# Designing a helical minibinder against a DjlA N-terminal domain protein

A site that mixes exposed hydrocarbon with charged groups asks two things of a binder: it must cover the nonpolar surface closely, and it must avoid burying polar atoms without partners. The site considered here has this character. A helical stretch displays isoleucine, methionine and leucine alongside histidine and glutamate, while the flanking loops present serines, aspartates and backbone groups able to form hydrogen bonds.

The target is a co-chaperone DjlA N-terminal domain-containing protein from Myxococcota, and the sequence may represent a single domain. All structures and outcomes below come from computational prediction, not from experiment.

Target sequence: MNFDARLLTTFQAIHAKPSPAEASAIIDVARLAAAADKRSDIAETMVLIGISHMICEMAGIQDLDLSHKIDANRLLSIGEHLVPNGARELAFACAYLVVFQDLDLTPEEKQLIDALPGALVLDPDRAKQLGTEMEALVRSSRG

Starting binder sequence: NEEEEKEELEEILEELRAIALQIFYNFYRYIMKLKEEGGEEAEEEAEELMEVFEAIIEFAEEIFKELEKEIQ

Here is the predicted structure of the unmutated complex.
Amino acid sequence: MNFDARLLTTFQAIHAKPSPAEASAIIDVARLAAAADKRSDIAETMVLIGISHMICEMAGIQDLDLSHKIDANRLLSIGEHLVPNGARELAFACAYLVVFQDLDLTPEEKQLIDALPGALVLDPDRAKQLGTEMEALVRSSRG
Amino acid sequence: NEEEEKEELEEILEELRAIALQIFYNFYRYIMKLKEEGGEEAEEEAEELMEVFEAIIEFAEEIFKELEKEIQ
């Protein structure tokens, strides 16, 4: 089974049919993760684009606005849109995948990943499990 | 002052990154739709376009790295 098929299956098990508002909020969380260390990174950009495509297809939407600013008002709106536990879990999983592409986390990325479960109101043990699953997916794609 | 100018330049760079991300995403969507809807010839074209896509992103990354250095 190729990596994209395994990733889709994993995402669907977490939250199969995000609404359009949930999809936009999930991707905004992933965009924030990609920006955490303020470095340009082609691998993170490629993963973010691929994840955005997959989430968009899962939500059944044709277009996704990736150019809007994520300011304080948008952060509140993200919290209001990520109501189902599955949507919050999927947002965390996407953020994790974006930052873990080189099998390492910078201190800034680790600080973000450590803080994100609280911000998303996720059970800490479940967030750790999700992170472990994402690491396993990335490692299997390398090998 | 210099601190305010640096903050404004960083905001502009962030906006440029978001615009670039949107453009790259739209191109990726086009490639994937071509691959999904076309036959064997379209799949081969999509693979060639994917190589161009990756090269364009790599080039853009180098430009953003240079812009980040100039803001420092």

The binder is a 72-residue miniprotein that meets the target with two helices. On the first, L21, Y25, Y28, R29 and M32 lie along the target surface that includes I49, S52, H53 and L66, while Q22 hydrogen-bonds to the loop backbone at target L64, L66 and S67. The second helix covers target S40, I42, M46 and I49. Each trial introduces one or more mutations into the best design so far, called the baseline, and is compared with it.

## 1. A18→Q

With A18→Q in the first helix, the design ranks about the same. Glutamine rests against target S67 as alanine does, and its amide finds no hydrogen-bond partner on the target. Elsewhere, binder I57 gains contact with target T45, and binder R29 loses its hydrogen bond to target H53. The longer side chain appears to add little, so the starting design remains the baseline.

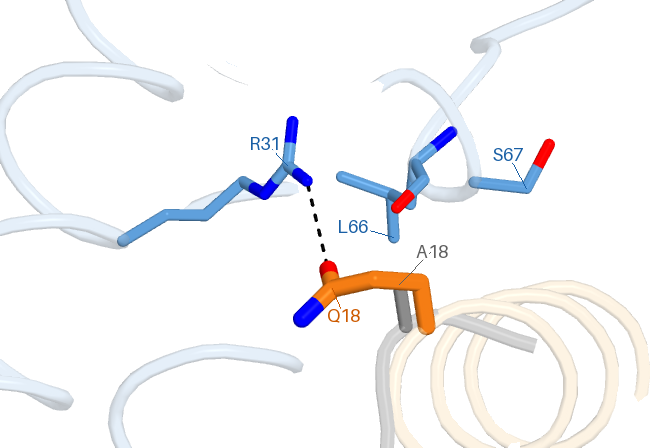
A18→Q near target R31, L66 and S67, with the old side chain in gray, the new one in orange and target residues in blue. Throughout, dashed lines are the polar contacts of just the one model drawn; the text follows the consensus of the predictions, so the two can differ.

## 2. E15→S, R17→F and K65→R

Together, E15→S, R17→F and K65→R leave the predicted binding essentially unchanged. Binder position 15, in the first helix, makes no lasting target contact with either residue. Nearby, position 17 exchanges a glancing contact with target S40 for an equally faint one with T45. In the second helix, arginine at 65 only grazes target S40, which the lysine lies against. These positions seem peripheral, and the mutations are not kept.

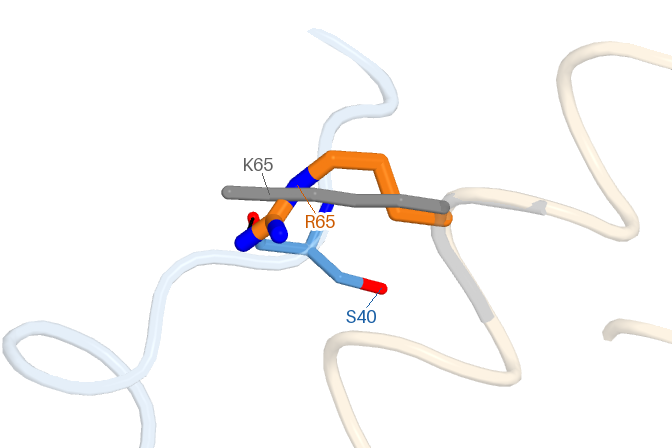
K65→R beside target S40.

## 3. N26→R

The mutation N26→R is predicted to bind better. Asparagine at this first-helix position has no persistent contact with the target, whereas arginine forms a salt bridge with D63 in the target loop. Its length and positive charge probably let it reach a carboxylate that the short, neutral amide cannot engage. R26 is carried into the baseline.

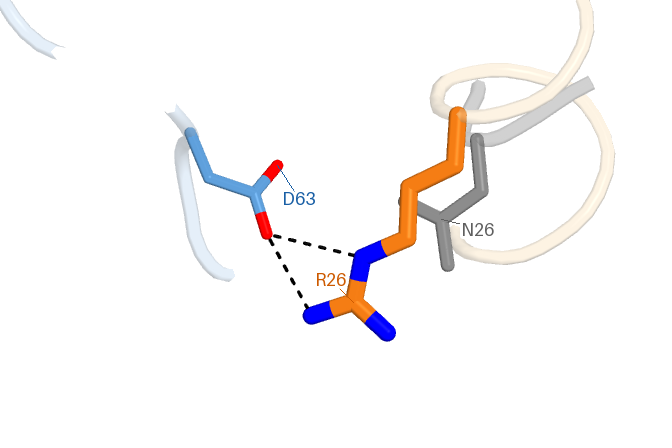
N26→R beside target D63.

## 4. Y28→L, R29→V and E61→I

Combining Y28→L, R29→V and E61→I gives a design that ranks far worse. No reliable binding arrangement is predicted, so only the baseline contacts can guide interpretation. There, binder Y28 covers target I49, G50 and H53. Binder R29 lies against target H53 and C56, hydrogen-bonds to H53 and the Q62 backbone, and pairs with E57. Binder E61, in the second helix, hydrogen-bonds to target S40 and touches I42.

The aliphatic replacements cannot reproduce those polar interactions, but this trial does not separate their effects. All are discarded.

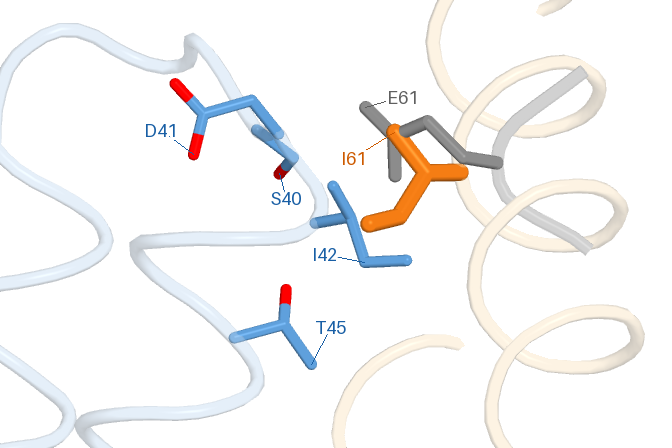
E61→I with target S40, D41, I42 and T45.

## 5. R29→M

On its own, R29→M also ranks far worse, and again the model cannot place the binder with confidence. Methionine preserves a long, flexible chain that could in principle lie against target H53 and C56. It lacks the guanidinium group that links target H53, E57 and the Q62 backbone, which suggests that this polar network helps fix the binder in position. Losing it could be enough to explain the preceding trial as well. The baseline retains R29.

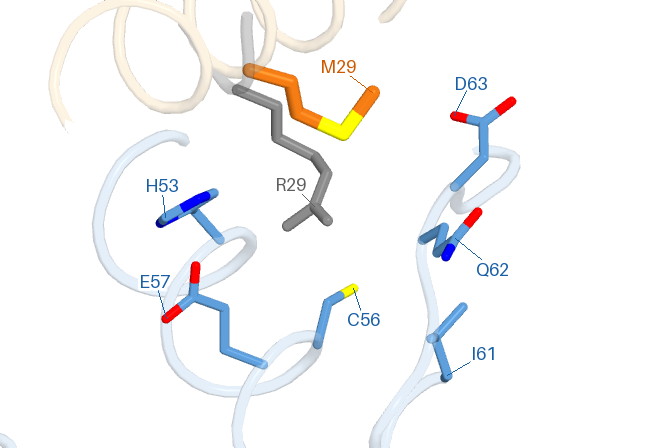
R29→M among target H53, C56, E57, I61, Q62 and D63.

## 6. M32→F

The modelled interaction gets weaker with M32→F. Both side chains touch target H53 from the later part of the first helix, so the ring acquires no new partner. Around it, binder Y28 loses contact with target G50 and binder Y25 loses its hydrogen bond to the L64 backbone, although Y25 gains contact with target H53 and binder L21 with target R31. A rigid ring may fit this edge less readily than a flexible chain, disturbing its neighbours. M32 stays.

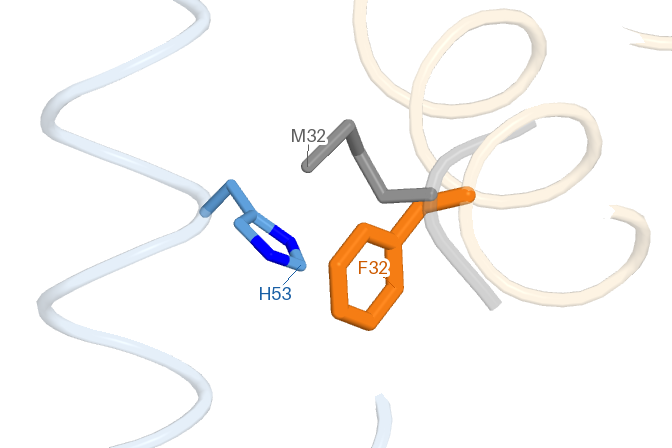
M32→F beside target H53.

## 7. I57→N

Making I57→N in the second helix has no clear effect on rank. The baseline isoleucine touches target M46, while asparagine touches I42, and binder Y25 gains contact with target I49. That a polar amide is accepted beside these hydrophobic residues suggests that position 57 is not tightly buried. The baseline is unchanged.

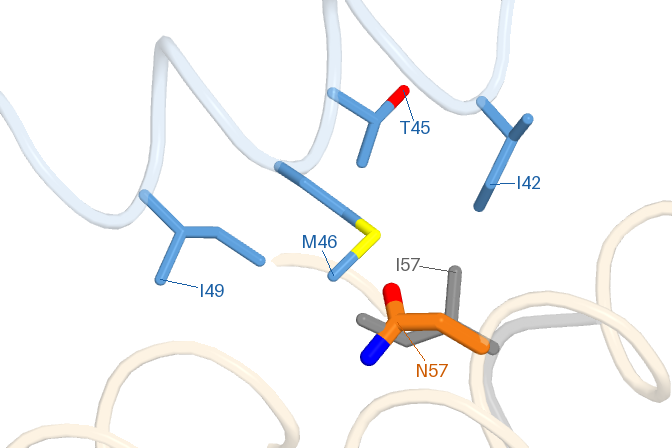
I57→N with target I42, T45, M46 and I49.

## 8. E36→D

The design carrying E36→D ranks level with the baseline. Binder E36, late in the first helix, sits close to the like charge of target E57. The shorter aspartate withdraws from this encounter but makes no stable contact of its own. Any repulsion relieved is apparently small, and the mutation is not adopted.

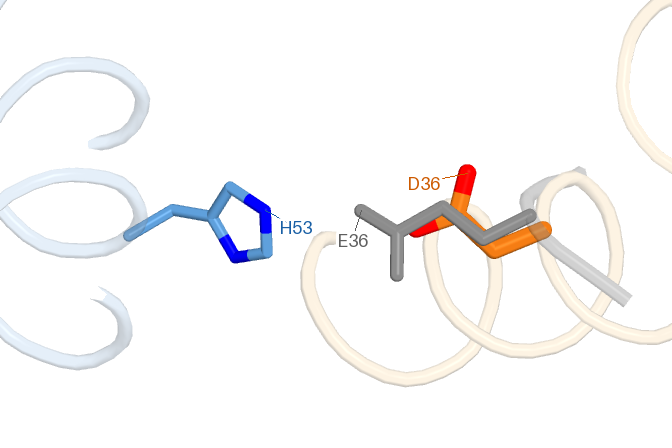
E36→D with target H53.

## 9. Y25→F

Y25→F is predicted to bind far better. In the baseline, the tyrosine lies against target S52, L64 and L66 and hydrogen-bonds to the L64 backbone. Phenylalanine gives up that bond, yet keeps the packing and extends it to target H53, C56 and D63. Its neighbours also engage more closely: binder R26 now lies against target D63, and binder R29 touches Q62 and hydrogen-bonds to the I61 backbone.

The only chemical difference is a hydroxyl group. Removing it plausibly lets the ring settle between the target's helix and loop, and avoids the cost of stripping water from a polar group. A hydrogen bond can thus be worth less than the fit it prevents. F25 joins R26 in the baseline.

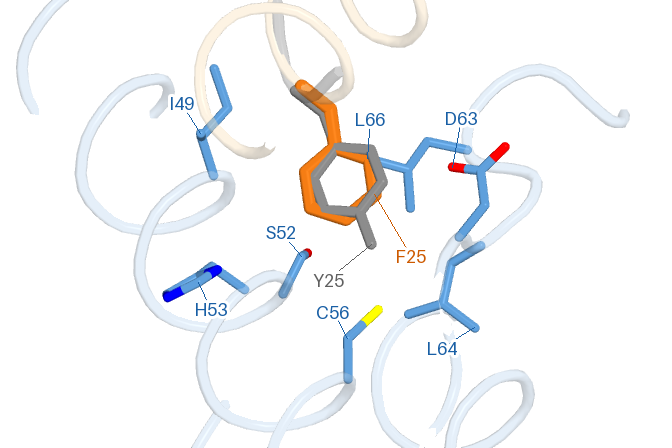
Y25→F among target I49, S52, H53, C56, D63, L64 and L66.

## 10. R17→K, E36→K and E61→F

With R17→K, E36→K and E61→F, the modelled interaction gets stronger. Lysine at binder position 17 preserves the hydrogen bond that arginine makes to target S40 in this baseline. At 36, the charge reversal turns an unfavourable approach to target E57 into a salt bridge. At 61, phenylalanine spreads across target S40, D41, I42 and T45, where glutamate touches only I42. Binder L21 meanwhile loses contact with target L48.

Both the charge pairing and the broader packing are plausible sources of the gain, but neither is isolated. The three mutations enter the baseline together.

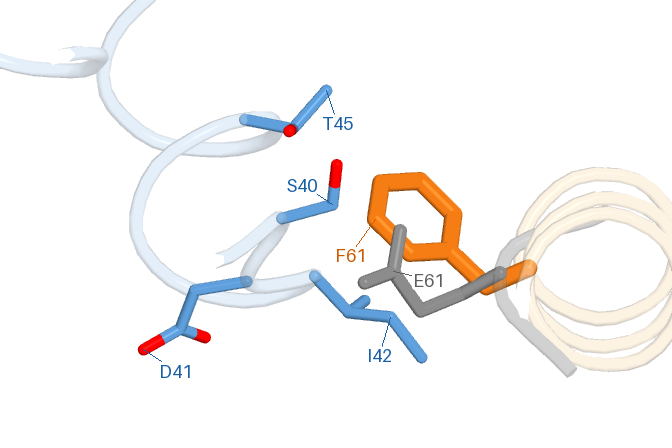
E61→F with target S40, D41, I42 and T45.

## 11. A18→P

Introducing A18→P leaves the ranking about where it is. Proline keeps the contact with target S67. Binder L21 regains target L48 and binder E68 hydrogen-bonds to target S40, while binder F53 loses target I49. Proline usually strains a helix, and these contacts do not explain why it is tolerated here. Alanine is retained.

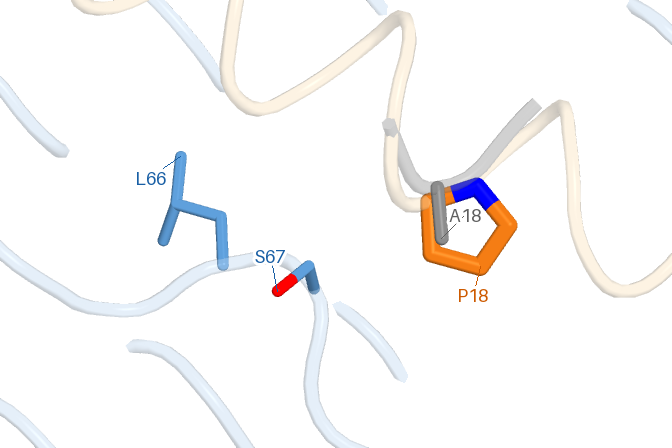
A18→P near target L66 and S67.

## 12. Y28→H

The Y28→H variant is predicted to bind worse. Tyrosine covers target I49, G50 and H53, whereas histidine touches I49 and hydrogen-bonds to H53 without reaching G50. The changes spread along the first helix: binder F25 loses target C56 and L64, and binder L21 trades target I49 for R31 and L48. Binder R29 gains contact with target D63.

The smaller, more polar ring probably covers the target helix less well, and its new hydrogen bond does not appear to compensate. Y28 remains in the baseline.

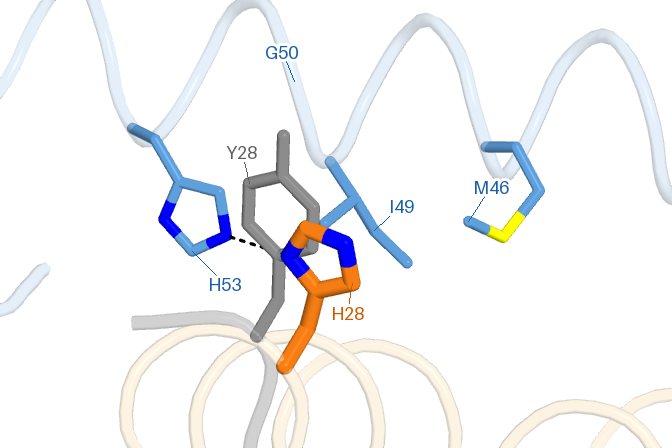
Y28→H with target M46, I49, G50 and H53.

## 13. F25→Q, F53→E and E68→L

The set F25→Q, F53→E and E68→L ranks far worse. Glutamine at 25 hydrogen-bonds to the target L64 backbone, but its packing shrinks to I49 and L66. In the second helix, glutamate at 53 keeps target M46 and loses I49, while leucine at 68 gives up a marginal contact with S40. Binder K17, A18 and Q22 also lose interactions with target S40, S67 and the L64 backbone, respectively.

New contacts arise, including a salt bridge from binder K35 to target D4. Replacing two aromatic rings with polar groups likely costs much more than these provide, although the loss cannot be divided among the mutations. None is kept.

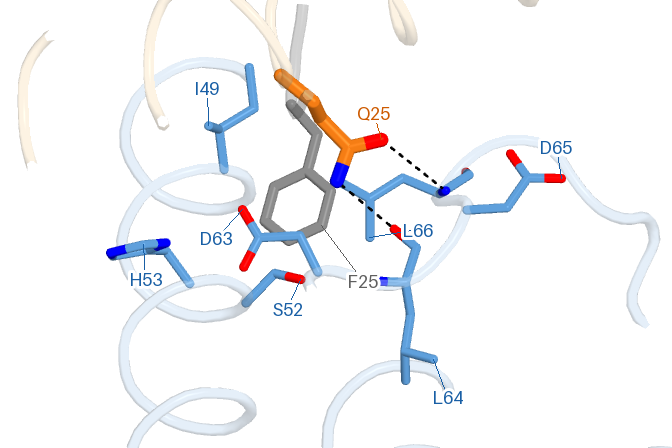
F25→Q among target I49, S52, H53, D63, L64, D65 and L66.

## 14. F25→M

For F25→M alone, the modelled interaction becomes far weaker. Methionine still touches target S52, H53 and L66, but no longer C56, D63 or L64. Binder R26 loses its packing against target D63, and binder R29 loses target C56, despite gains for binder L21 and F24 elsewhere.

Hydrophobicity alone is apparently insufficient. Taken with the tyrosine and glutamine variants, this result suggests that the cleft prefers a broad, flat, nonpolar ring that spans helix and loop. F25 stays.

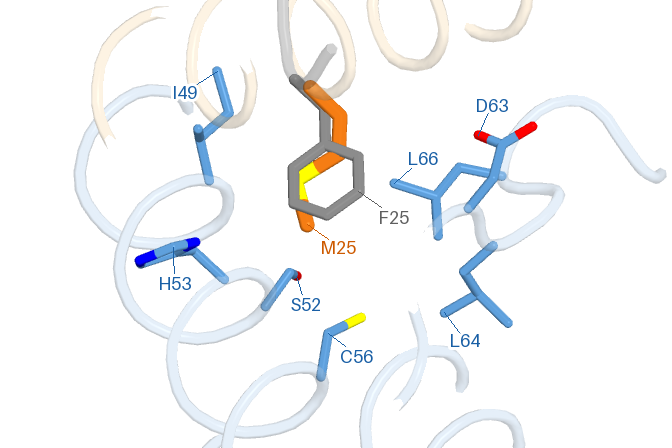
F25→M among target I49, S52, H53, C56, D63, L64 and L66.

## 15. E43→L, I57→L and F61→D

Three second-helix mutations, E43→L, I57→L and F61→D, produce no clear change in predicted binding. Position 43 has no regular target contact before or after. Leucine at 57 keeps target I42 and adds M46, while aspartate at 61 retains only I42 from the phenylalanine's patch. Binder L21 gains target L48 and binder E68 hydrogen-bonds to target S40, but binder R29 loses target C56.

Either F61 contributes less than its broad contact suggests, or the other changes offset its removal. The baseline stands.

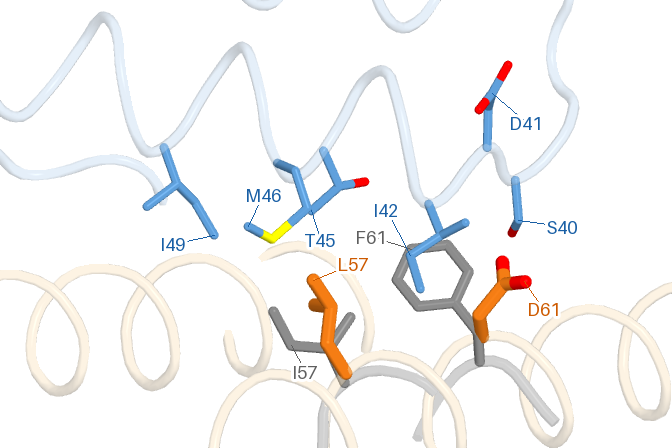
F61→D and I57→L with target S40, D41, I42, T45, M46 and I49.

## 16. F24→Y, M32→K and I57→V

A design with F24→Y, M32→K and I57→V ranks much like the baseline. In the first helix, tyrosine at 24 lies against target T45 and I49, where phenylalanine merely brushes I49. Lysine at 32 preserves contact with target H53 and adds a salt bridge to D4. Valine at 57 touches target M46 in place of I42, and binder R29 loses target C56.

The added contacts bring no net advantage, so the mutations are set aside. The tolerance of lysine is consistent with position 32 accommodating a flexible chain.

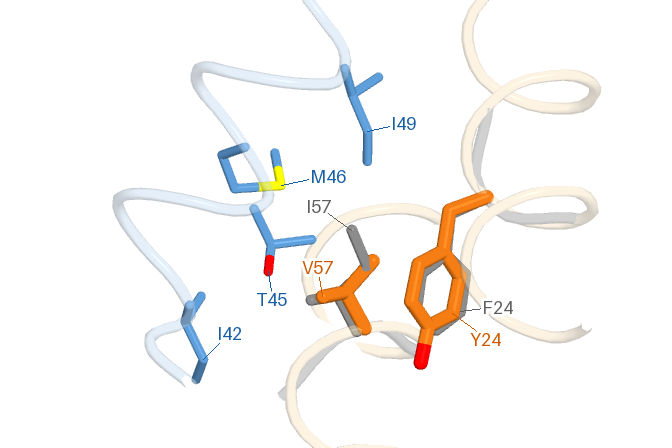
I57→V and F24→Y with target I42, T45, M46 and I49.

## 17. Y28→F, K36→P and E68→Q

With Y28→F, K36→P and E68→Q, the design ranks far worse, and its position on the target becomes uncertain. In the baseline, binder Y28 covers target I49, G50 and H53, binder K36 pairs with target E57, and binder E68 only skims target S40. Proline removes the charge at 36 and may distort the first helix, while phenylalanine removes the hydroxyl at 28. Without separate variants the cause remains unresolved, and all three are rejected.

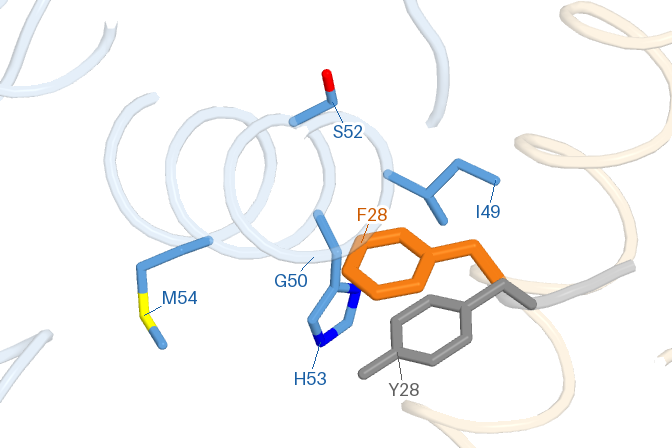
Y28→F, with the variant laid onto the earlier design's pose, beside target I49, G50, S52, H53 and M54.

## What the target asks of a binder

The best design is the baseline established in trial 10, carrying R17→K, Y25→F, N26→R, E36→K and E61→F. It ranks far better than the starting design, and its interface is predicted with confidence.

Final binder sequence: NEEEEKEELEEILEELKAIALQIFFRFYRYIMKLKKEGGEEAEEEAEELMEVFEAIIEFAFEIFKELEKEIQ

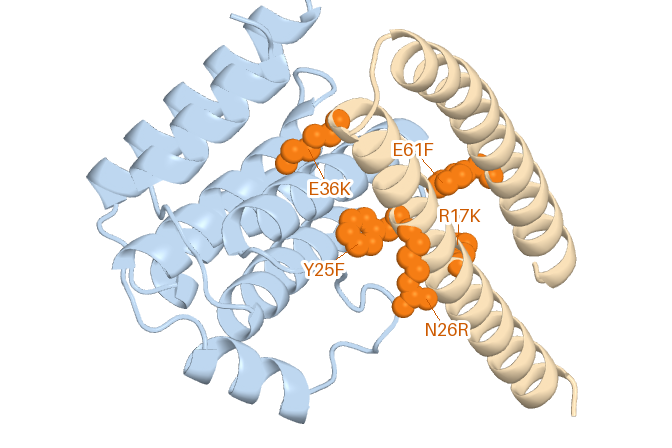
The final complex, with the target in pale blue, the binder in pale orange and side chains that differ from the start as orange spheres.

The predictions favor an interface centred on the binder's first helix. Position 25 is best served by phenylalanine, filling the cleft between target S52, H53 and C56 and the loop around L64. Position 28 prefers tyrosine to histidine over target I49, G50 and H53, and position 32 appears to suit a flexible chain. Binder L21 and F53 supply further hydrophobic cover, and binder Q22 bonds to the target's loop backbone, although none of these three is varied alone.

Around this core, the predictions favor long, positively charged side chains: R29 for its network with target H53, E57 and the loop backbone, and R26 for target D63. Binder K36, opposite target E57, and F61, over target I42, are supported only as part of a combination. Positions 18 and 57 accept varied chemistry without clear benefit.

The changes to avoid, according to the predictions, are a polar or non-aromatic side chain at 25, loss of the arginine at 29, histidine at 28 and phenylalanine at 32. At the centre of this site, they favor a close-fitting ring over an extra hydrogen bond.